The target is a putative endonuclease from Bacteroidota, possibly just one domain of the protein.

Target sequence: MYYVYILYSPTKDKYYIGYTGQLTDRFQRHQQGRSKSTKAGRPWLIAYLERFDDPTGAYRRESYIKKQKSRKYVQALVDSYHANPFPLPSQ

The binder is a nanobody, starting from: QLQLVESGGGLVQAGGSLRLSCTASGSVKFMGWFRQGPGKEREFVAYIRVSNGITYYADSVKGRFTISRDNAKNTLYLQMNSLKSEDTAVYYCAAPSSNGNDQRRVWGKGTRVTVSS

The two are predicted to dock like this:
């Protein structure tokens, strides 16, 4: 199972787009400051998830979202997302 | 244009409690609280995703502060318990910009909280 994810940083008011086959582990890496590109924006919220059966579909979708270079487009995806796929840290 | 209005700040003794409120003039997807203490940078306090109620807290306030929302009133709350002198700050409500040419985060004017010993 693969995921395209969008994270939101309240600290930076920025979105981060990625994909992974190991969502829980990858999200923990972002929150723990173990990813250079997202360290400064902690804590991160999961704002959008999209599931894929294979990595090629996830990669293509992530690339498509990034290619739009549009905060407005990203916000529309976030606005459409209502599910909570994981328990997130609340403390 | 989205407007955010904070209220509920004041003077309180250490160990005491306050509840801050923030009313949004329109629909928002994320809302949160930031604060700026004397001589310090503005820092993140707490955030909530409106659609599912998922919350995040800064380490310095975990277990003492609770963020919540009243959807019917479009109002965000911050319950602050066990207040410390280091919690003294101007507290700001914030939400992401939602549309158009407004790419910047929306901020309220702030409400002052002073914690005395």
């Amino acid at each position: 199972m693969y995921y395209v994810y969008i994270l939101y940083s309240p600290t930076k008011d920025k979105y981060y787009i990625g994909y992974t086959g190991q969502l829980t582990d990858r999200f923990q890496r972002h929150q723990q400051g173990r990813s250079k590109s997202t360290k400064a924006g902690r804590p991160w919220l999961i704002a959008y998830l999209e599931r894929f059966d294979d990595p090629t579909g996830a990669y293509r979708r992530e690339s498509y979202i990034k290619k739009q270079k549009s905060r407005k487009y990203v916000q529309a995806l976030v606005d459409s997302y209502h599910a909570n796929p994981f328990p997130l840290p609340s403390q | 244009q989205l407007q955010l209005v904070e209220s509920g700040g004041g003077l309180v003794q250490a160990g005491g409690s306050l509840r801050l409120s923030c009313t949004a003039s329109g629909s928002v997807k994320f809302m949160g609280w930031f604060r700026q203490g004397p001589g310090k940078e503005r820092e993140f306090v707490a955030y909530i995703r409106v659609s599912n109620g998922i919350t995040y807290y800064a380490d310095s306030v975990k277990g003492r502060f609770t963020i919540s929302r009243d959807n019917a009133k479009n109002t965000l709350y911050l319950q602050m318990n066990s207040l410390k002198s280091e919690d003294t700050a101007v507290y700001y409500c914030a939400a992401p910009s939602s549309n158009g040419n407004d790419q910047r985060r929306v901020w309220g004017k702030g409400t002052r909280v002073t914690v005395s010993s």

The site spans target strand residues Y8, D13, L45 and A47, the loop at P10 and T11, and a helix bearing R71, Q75, V78 and D79 that leads into a loop at Y81. Numbering runs sequentially along each chain, without an antibody scheme. All structures and outcomes here are predicted, and none is measured. Each design mutates the baseline, the best binder so far, and replaces it only by ranking better.

## Design 1: K29G and Y47F

Binder K29 rests against target D79, while binder Y47 covers target Y8, P10 and L45. The pair ranks better and becomes the baseline. G29 has no steady contact, and F47 keeps the tyrosine's partners. This largely nonpolar patch may have no use for a hydroxyl, though neither mutation can be credited alone.

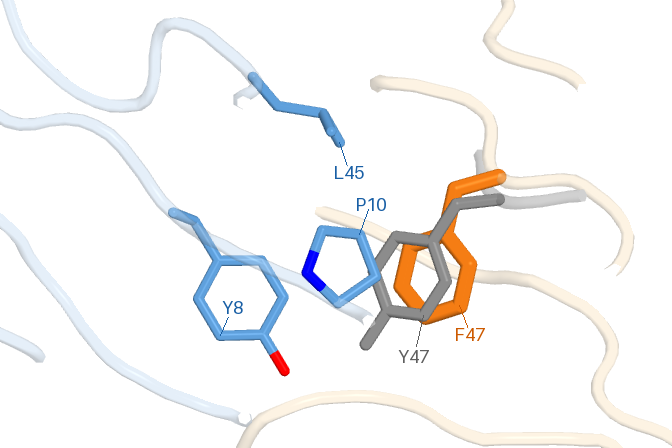
Y47F is shown beside target Y8, P10 and L45, with the old side chain gray, the new one orange and target residues blue. These views use one predicted model apiece and draw its polar contacts as dashes; only those that persist from model to model count as bonds in the text.

## Design 2: D102G

Binder D102 has no steady target partner. The ranking is essentially unchanged. G102 also lacks a partner, while a backbone hydrogen bond to target R71 passes from binder Q103 to R104, perhaps an even trade.

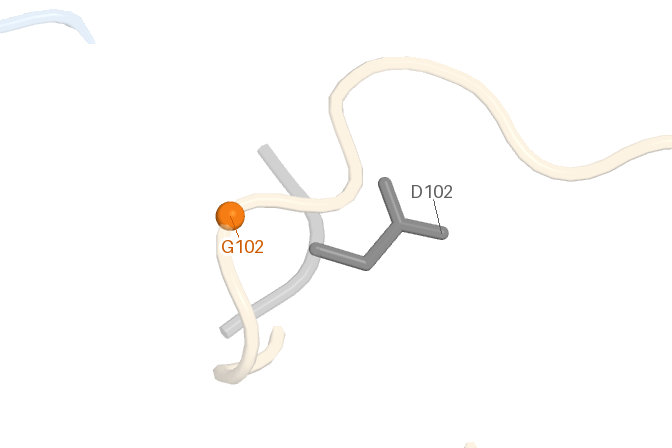
D102G is shown with the old binder laid onto the new pose and no target residue near enough to draw.

## Design 3: S27T

Binder S27 grazes target H82. The predicted effect is neutral. T27 makes no lasting contact, so its extra methyl group probably has little to act on.

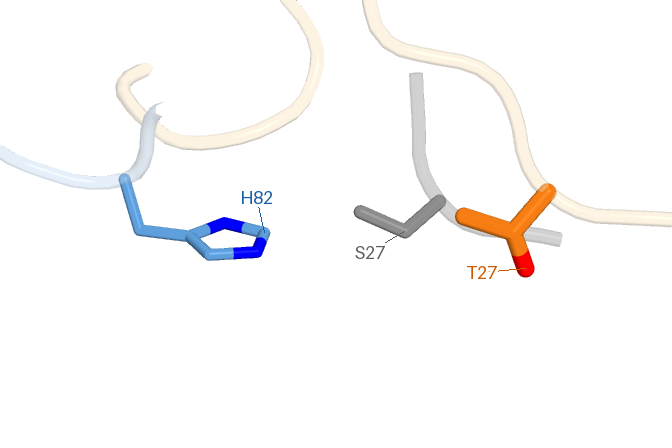
S27T is shown near target H82.

## Design 4: P96S

Binder P96 lies against target Y8. Serine here is expected to reduce affinity. The pose shifts, and S96 only brushes target Y8, D13, R71 and Q75. Proline likely supplies both a nonpolar face for the tyrosine and a restraint on the binder loop.

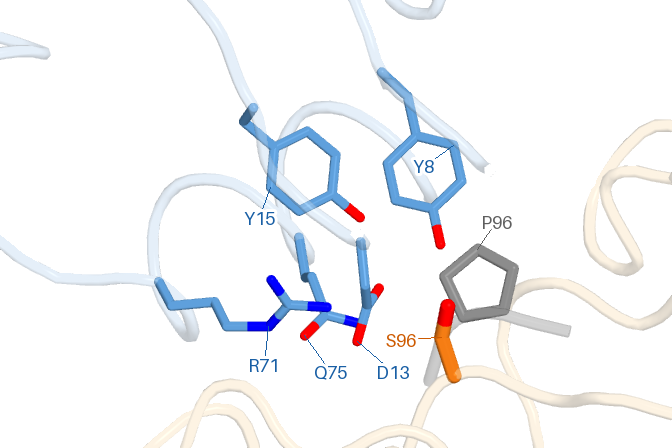
P96S is shown among target Y8, D13, Y15, R71 and Q75.

## Design 5: F47L

Binder F47 sits on target Y8, P10 and L45. The design ranks worse. L47 reaches the same residues, so the contacts alone do not explain the drop. A flat aromatic ring may fill this patch more closely than a branched chain.

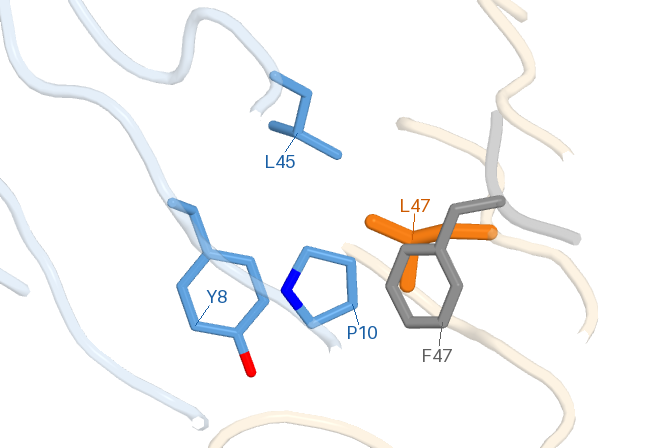
F47L is shown against target Y8, P10 and L45.

## Design 6: R49Q and R105L

Binder R49 hydrogen-bonds to the target A47 backbone and leans on A47 and Y81. Binder R105 bonds to the target P10 backbone and touches D13. The predicted effect is negative. No reliable pose emerges, leaving the new contacts unknown. Losing long hydrogen-bond donors is a plausible cause, but either mutation could be responsible.

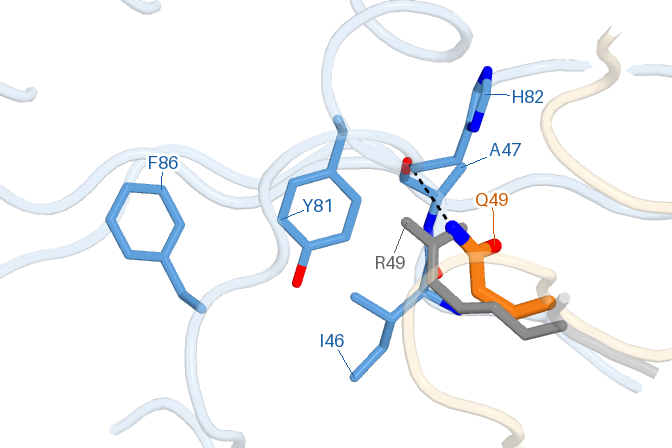
R49Q is shown with target I46, A47, Y81, H82 and F86.

## Design 7: S98Y

Binder S98 touches target Q75 and hydrogen-bonds to D79. Expected affinity stays about level. Y98 lies along target K72 and Q75, and the added surface may simply offset the lost bond.

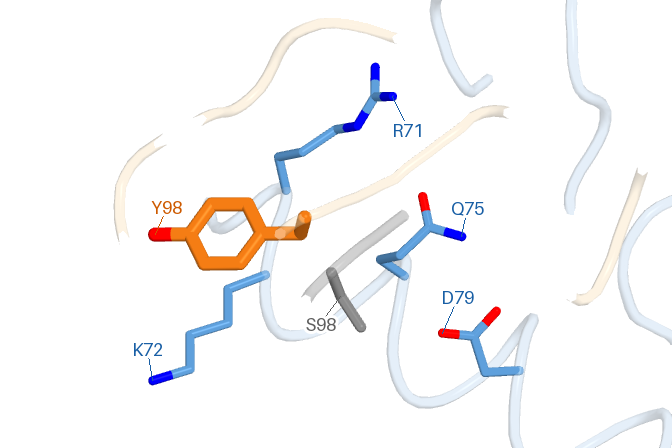
S98Y is shown beside target R71, K72, Q75 and D79.

## Design 8: S51G and R105K

Binder S51 contacts target H82, while binder R105 bonds to the target P10 backbone and meets D13. Together the mutations are expected to enhance affinity, and both carry forward. G51 only skims H82, and K105 preserves the P10 bond. New hydrogen bonds join binder R49 to the target Y81 backbone, and the binder S97 backbone to target D13. The interface may settle more closely, though the two contributions cannot be separated.

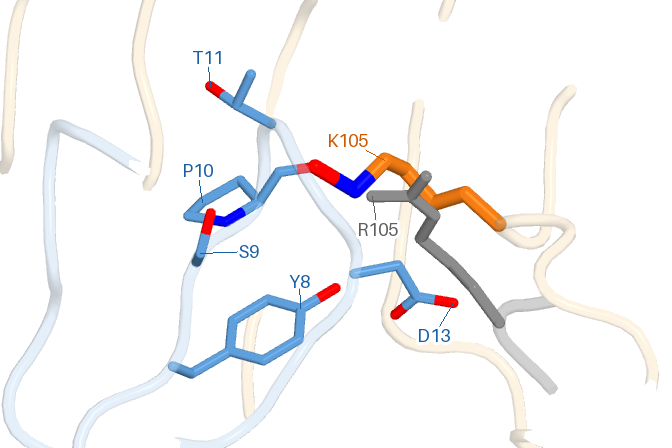
R105K is shown with target Y8, S9, P10, T11 and D13.

## Design 9: D102G

In the updated baseline, binder D102 still lacks a steady partner. Glycine ranks worse here. G102 makes no lasting contact either, but binder S97 loses its bonds to target D13, and binder F34 leaves target T11. The cost is probably indirect, perhaps through a looser loop.

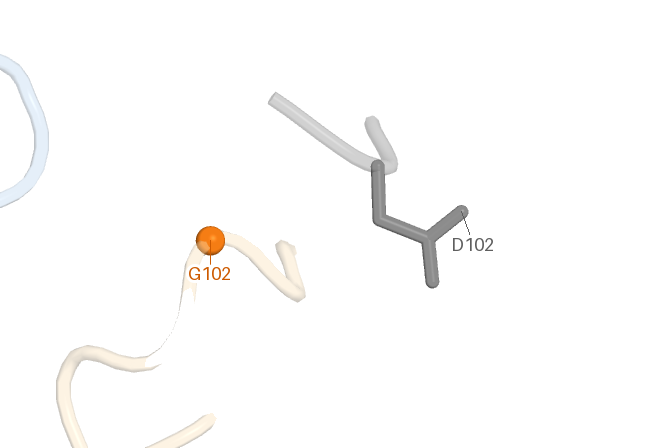
D102G is shown with the old binder overlaid on the new pose and no target residue within drawing range.

## Design 10: Q103G

Binder Q103 makes only glancing contact with target D13. The predicted effect is positive, and G103 joins the baseline. Its backbone hydrogen-bonds to both the backbone and side chain of target D13, while binder D102 now reaches target K14. Glycine's small size and conformational freedom likely let the main chain approach this strand.

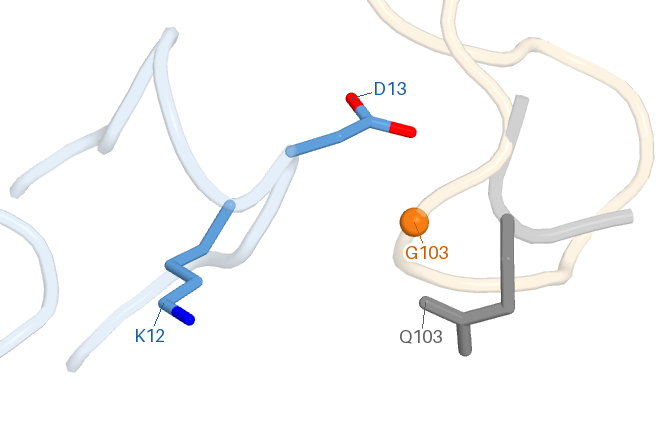
Q103G is shown beside target K12 and D13.

## Design 11: R49I and K105G

Binder R49 bonds to the target backbone at A47, V78 and Y81. Binder K105 does so at target P10 and T11, and also contacts D13. This design ranks far worse. In a shifted pose, I49 rests on target Y81 and H82, and G105 forms a main-chain bond with target P10. Neither replacement has a side-chain donor for backbone carbonyls, which probably explains the combined loss.

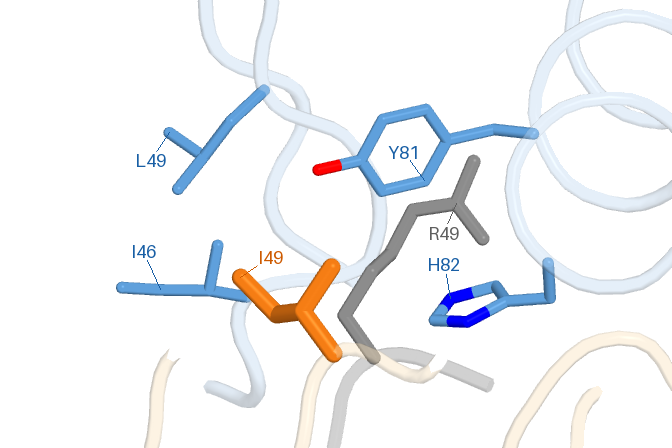
R49I is shown with target I46, L49, Y81 and H82, with the old binder laid onto the new pose.

## Design 12: I54L and N99Q

Binder I54 rests on target P85, and binder N99 grazes target K72. The pair is expected to reduce affinity. L54 only brushes target L88, Q99 has no steady partner, and the binder S97 backbone loses bonds to target D13 and R71. Poorer nonpolar fit or a disturbed loop could account for it.

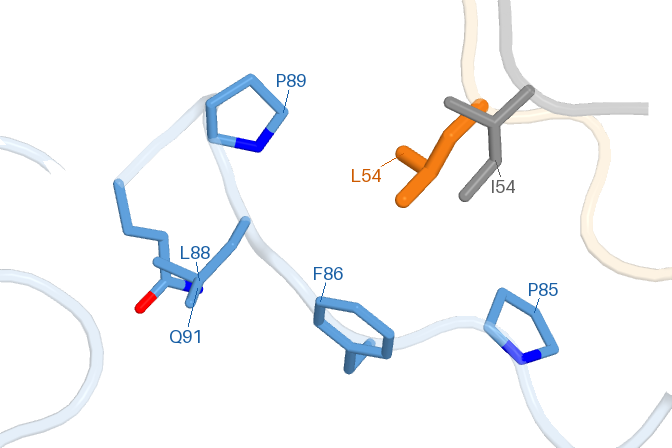
I54L is shown near target P85, F86, L88, P89 and Q91.

## Design 13: R49F and R104I

Binder R49 bonds to the target backbone at A47, V78 and Y81, while binder R104 bonds through its own backbone to target D13. The predicted effect is strongly negative. The pose is too uncertain to assign contacts. Phenylalanine cannot replace arginine's hydrogen bonds, a likely cause, although R104I may contribute.

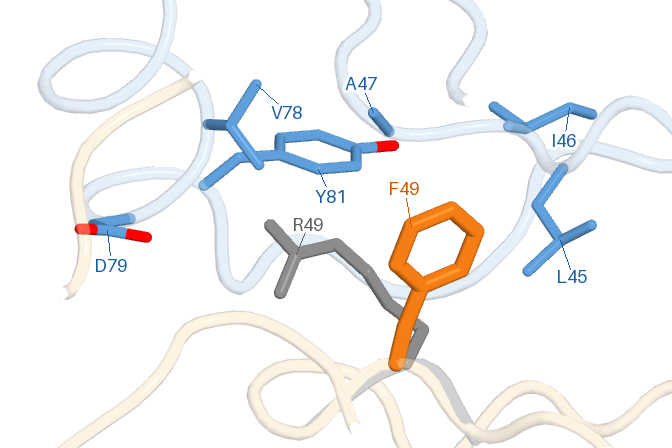
R49F is shown with target L45, I46, A47, V78, D79 and Y81, with the variant laid onto the earlier design's pose.

## Design 14: D102G

Binder D102 now touches target K14 and forms a salt bridge with target R71. The mutant ranks worse. G102 holds neither contact, and binder G103 loses its bonds to target D13. Aspartate seems to suit these basic neighbors and steady the loop, a role that depends on context, given the neutral result in design 2.

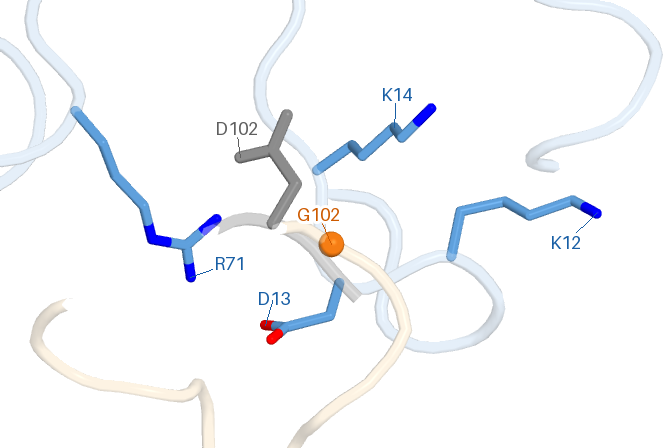
D102G is shown with target K12, D13, K14 and R71.

## Design 15: G29L

Binder G29 scarcely reaches target D79. Leucine is expected to enhance affinity and enters the baseline. L29 lies against target Q75, V78 and D79. It likely covers nonpolar helix surface around V78 that neither glycine nor the original lysine engages.

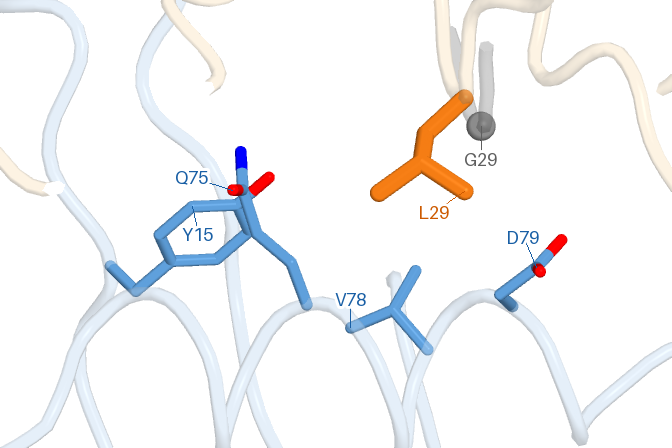
G29L is shown with target Y15, Q75, V78 and D79.

## Design 16: P96K

Binder P96 still sits against target Y8. With lysine, the predicted effect is negative. K96 contacts target Y8 and Y15 and forms a salt bridge with D13, but comes close to the target's positively charged R71. Binder R49 also loses its bond to target A47. Repulsion may contribute, while lost proline rigidity would fit both this result and P96S.

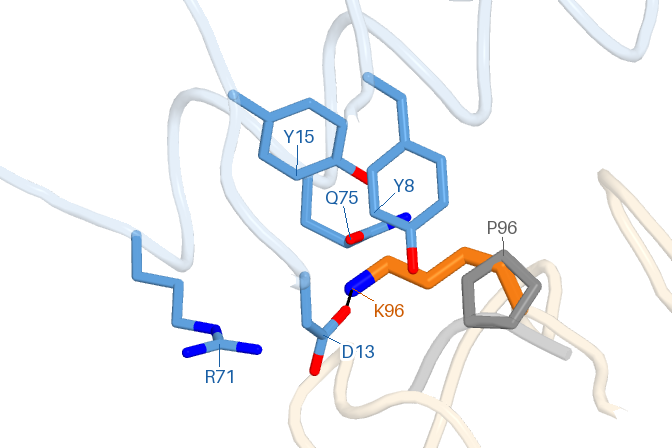
P96K is shown among target Y8, D13, Y15, R71 and Q75, with the old binder laid onto the new pose.

## Design 17: N99S

Binder N99 lightly touches target K72. The design ranks about the same, so the baseline stands. The S99 backbone bonds to target R71 as binder S97 loses its backbone bond to target D13, changes that may cancel.

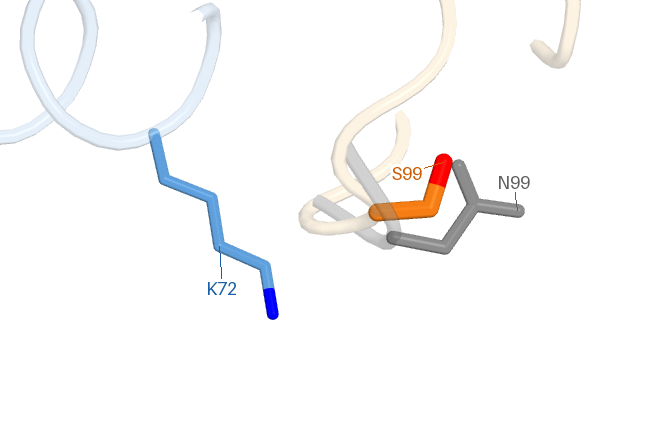
N99S is shown near target K72.

## What the predictions favor

The best overall is design 15, which ranks far better than the start and has a confidently predicted interface. Relative to the start, it carries K29L, Y47F, S51G, Q103G and R105K.

Final sequence: QLQLVESGGGLVQAGGSLRLSCTASGSVLFMGWFRQGPGKEREFVAFIRVGNGITYYADSVKGRFTISRDNAKNTLYLQMNSLKSEDTAVYYCAAPSSNGNDGRKVWGKGTRVTVSS

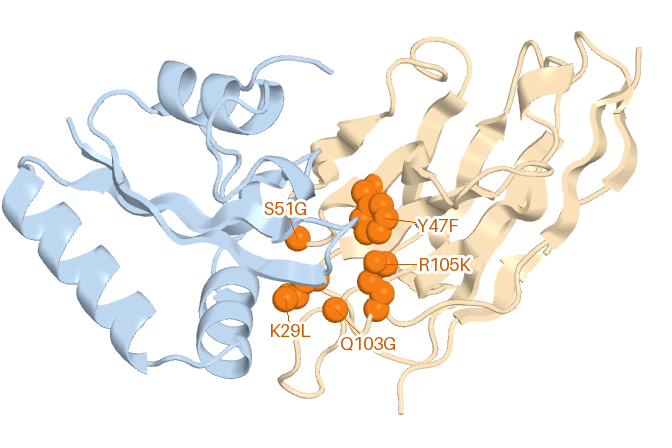
The whole final complex is shown with the target pale blue, the binder pale orange and side chains that differ from the start as orange spheres.

The predictions favor aromatic cover over target Y8, P10 and L45, supplied by binder F30, F34, F44, F47 and Y56. Of these, only position 47 is varied, and it prefers phenylalanine to leucine. Leucine suits binder position 29 against the target helix, and proline suits 96 against target Y8.

They also favor long, positively charged donors for the target backbone: binder R49 for target A47, V78 and Y81, and binder K105 for target P10 and T11. That evidence comes entirely from paired mutations. Around target D13, they favor close main-chain hydrogen bonding with glycine at binder 103, next to an acidic binder D102 facing target K14 and R71.

The changes to avoid, by these predictions, are removing the long donors at binder 49 and 105, putting serine or lysine at 96, combining I54L with N99Q, and placing glycine at 102, which can cost rank even when the aspartate has no steady target contact.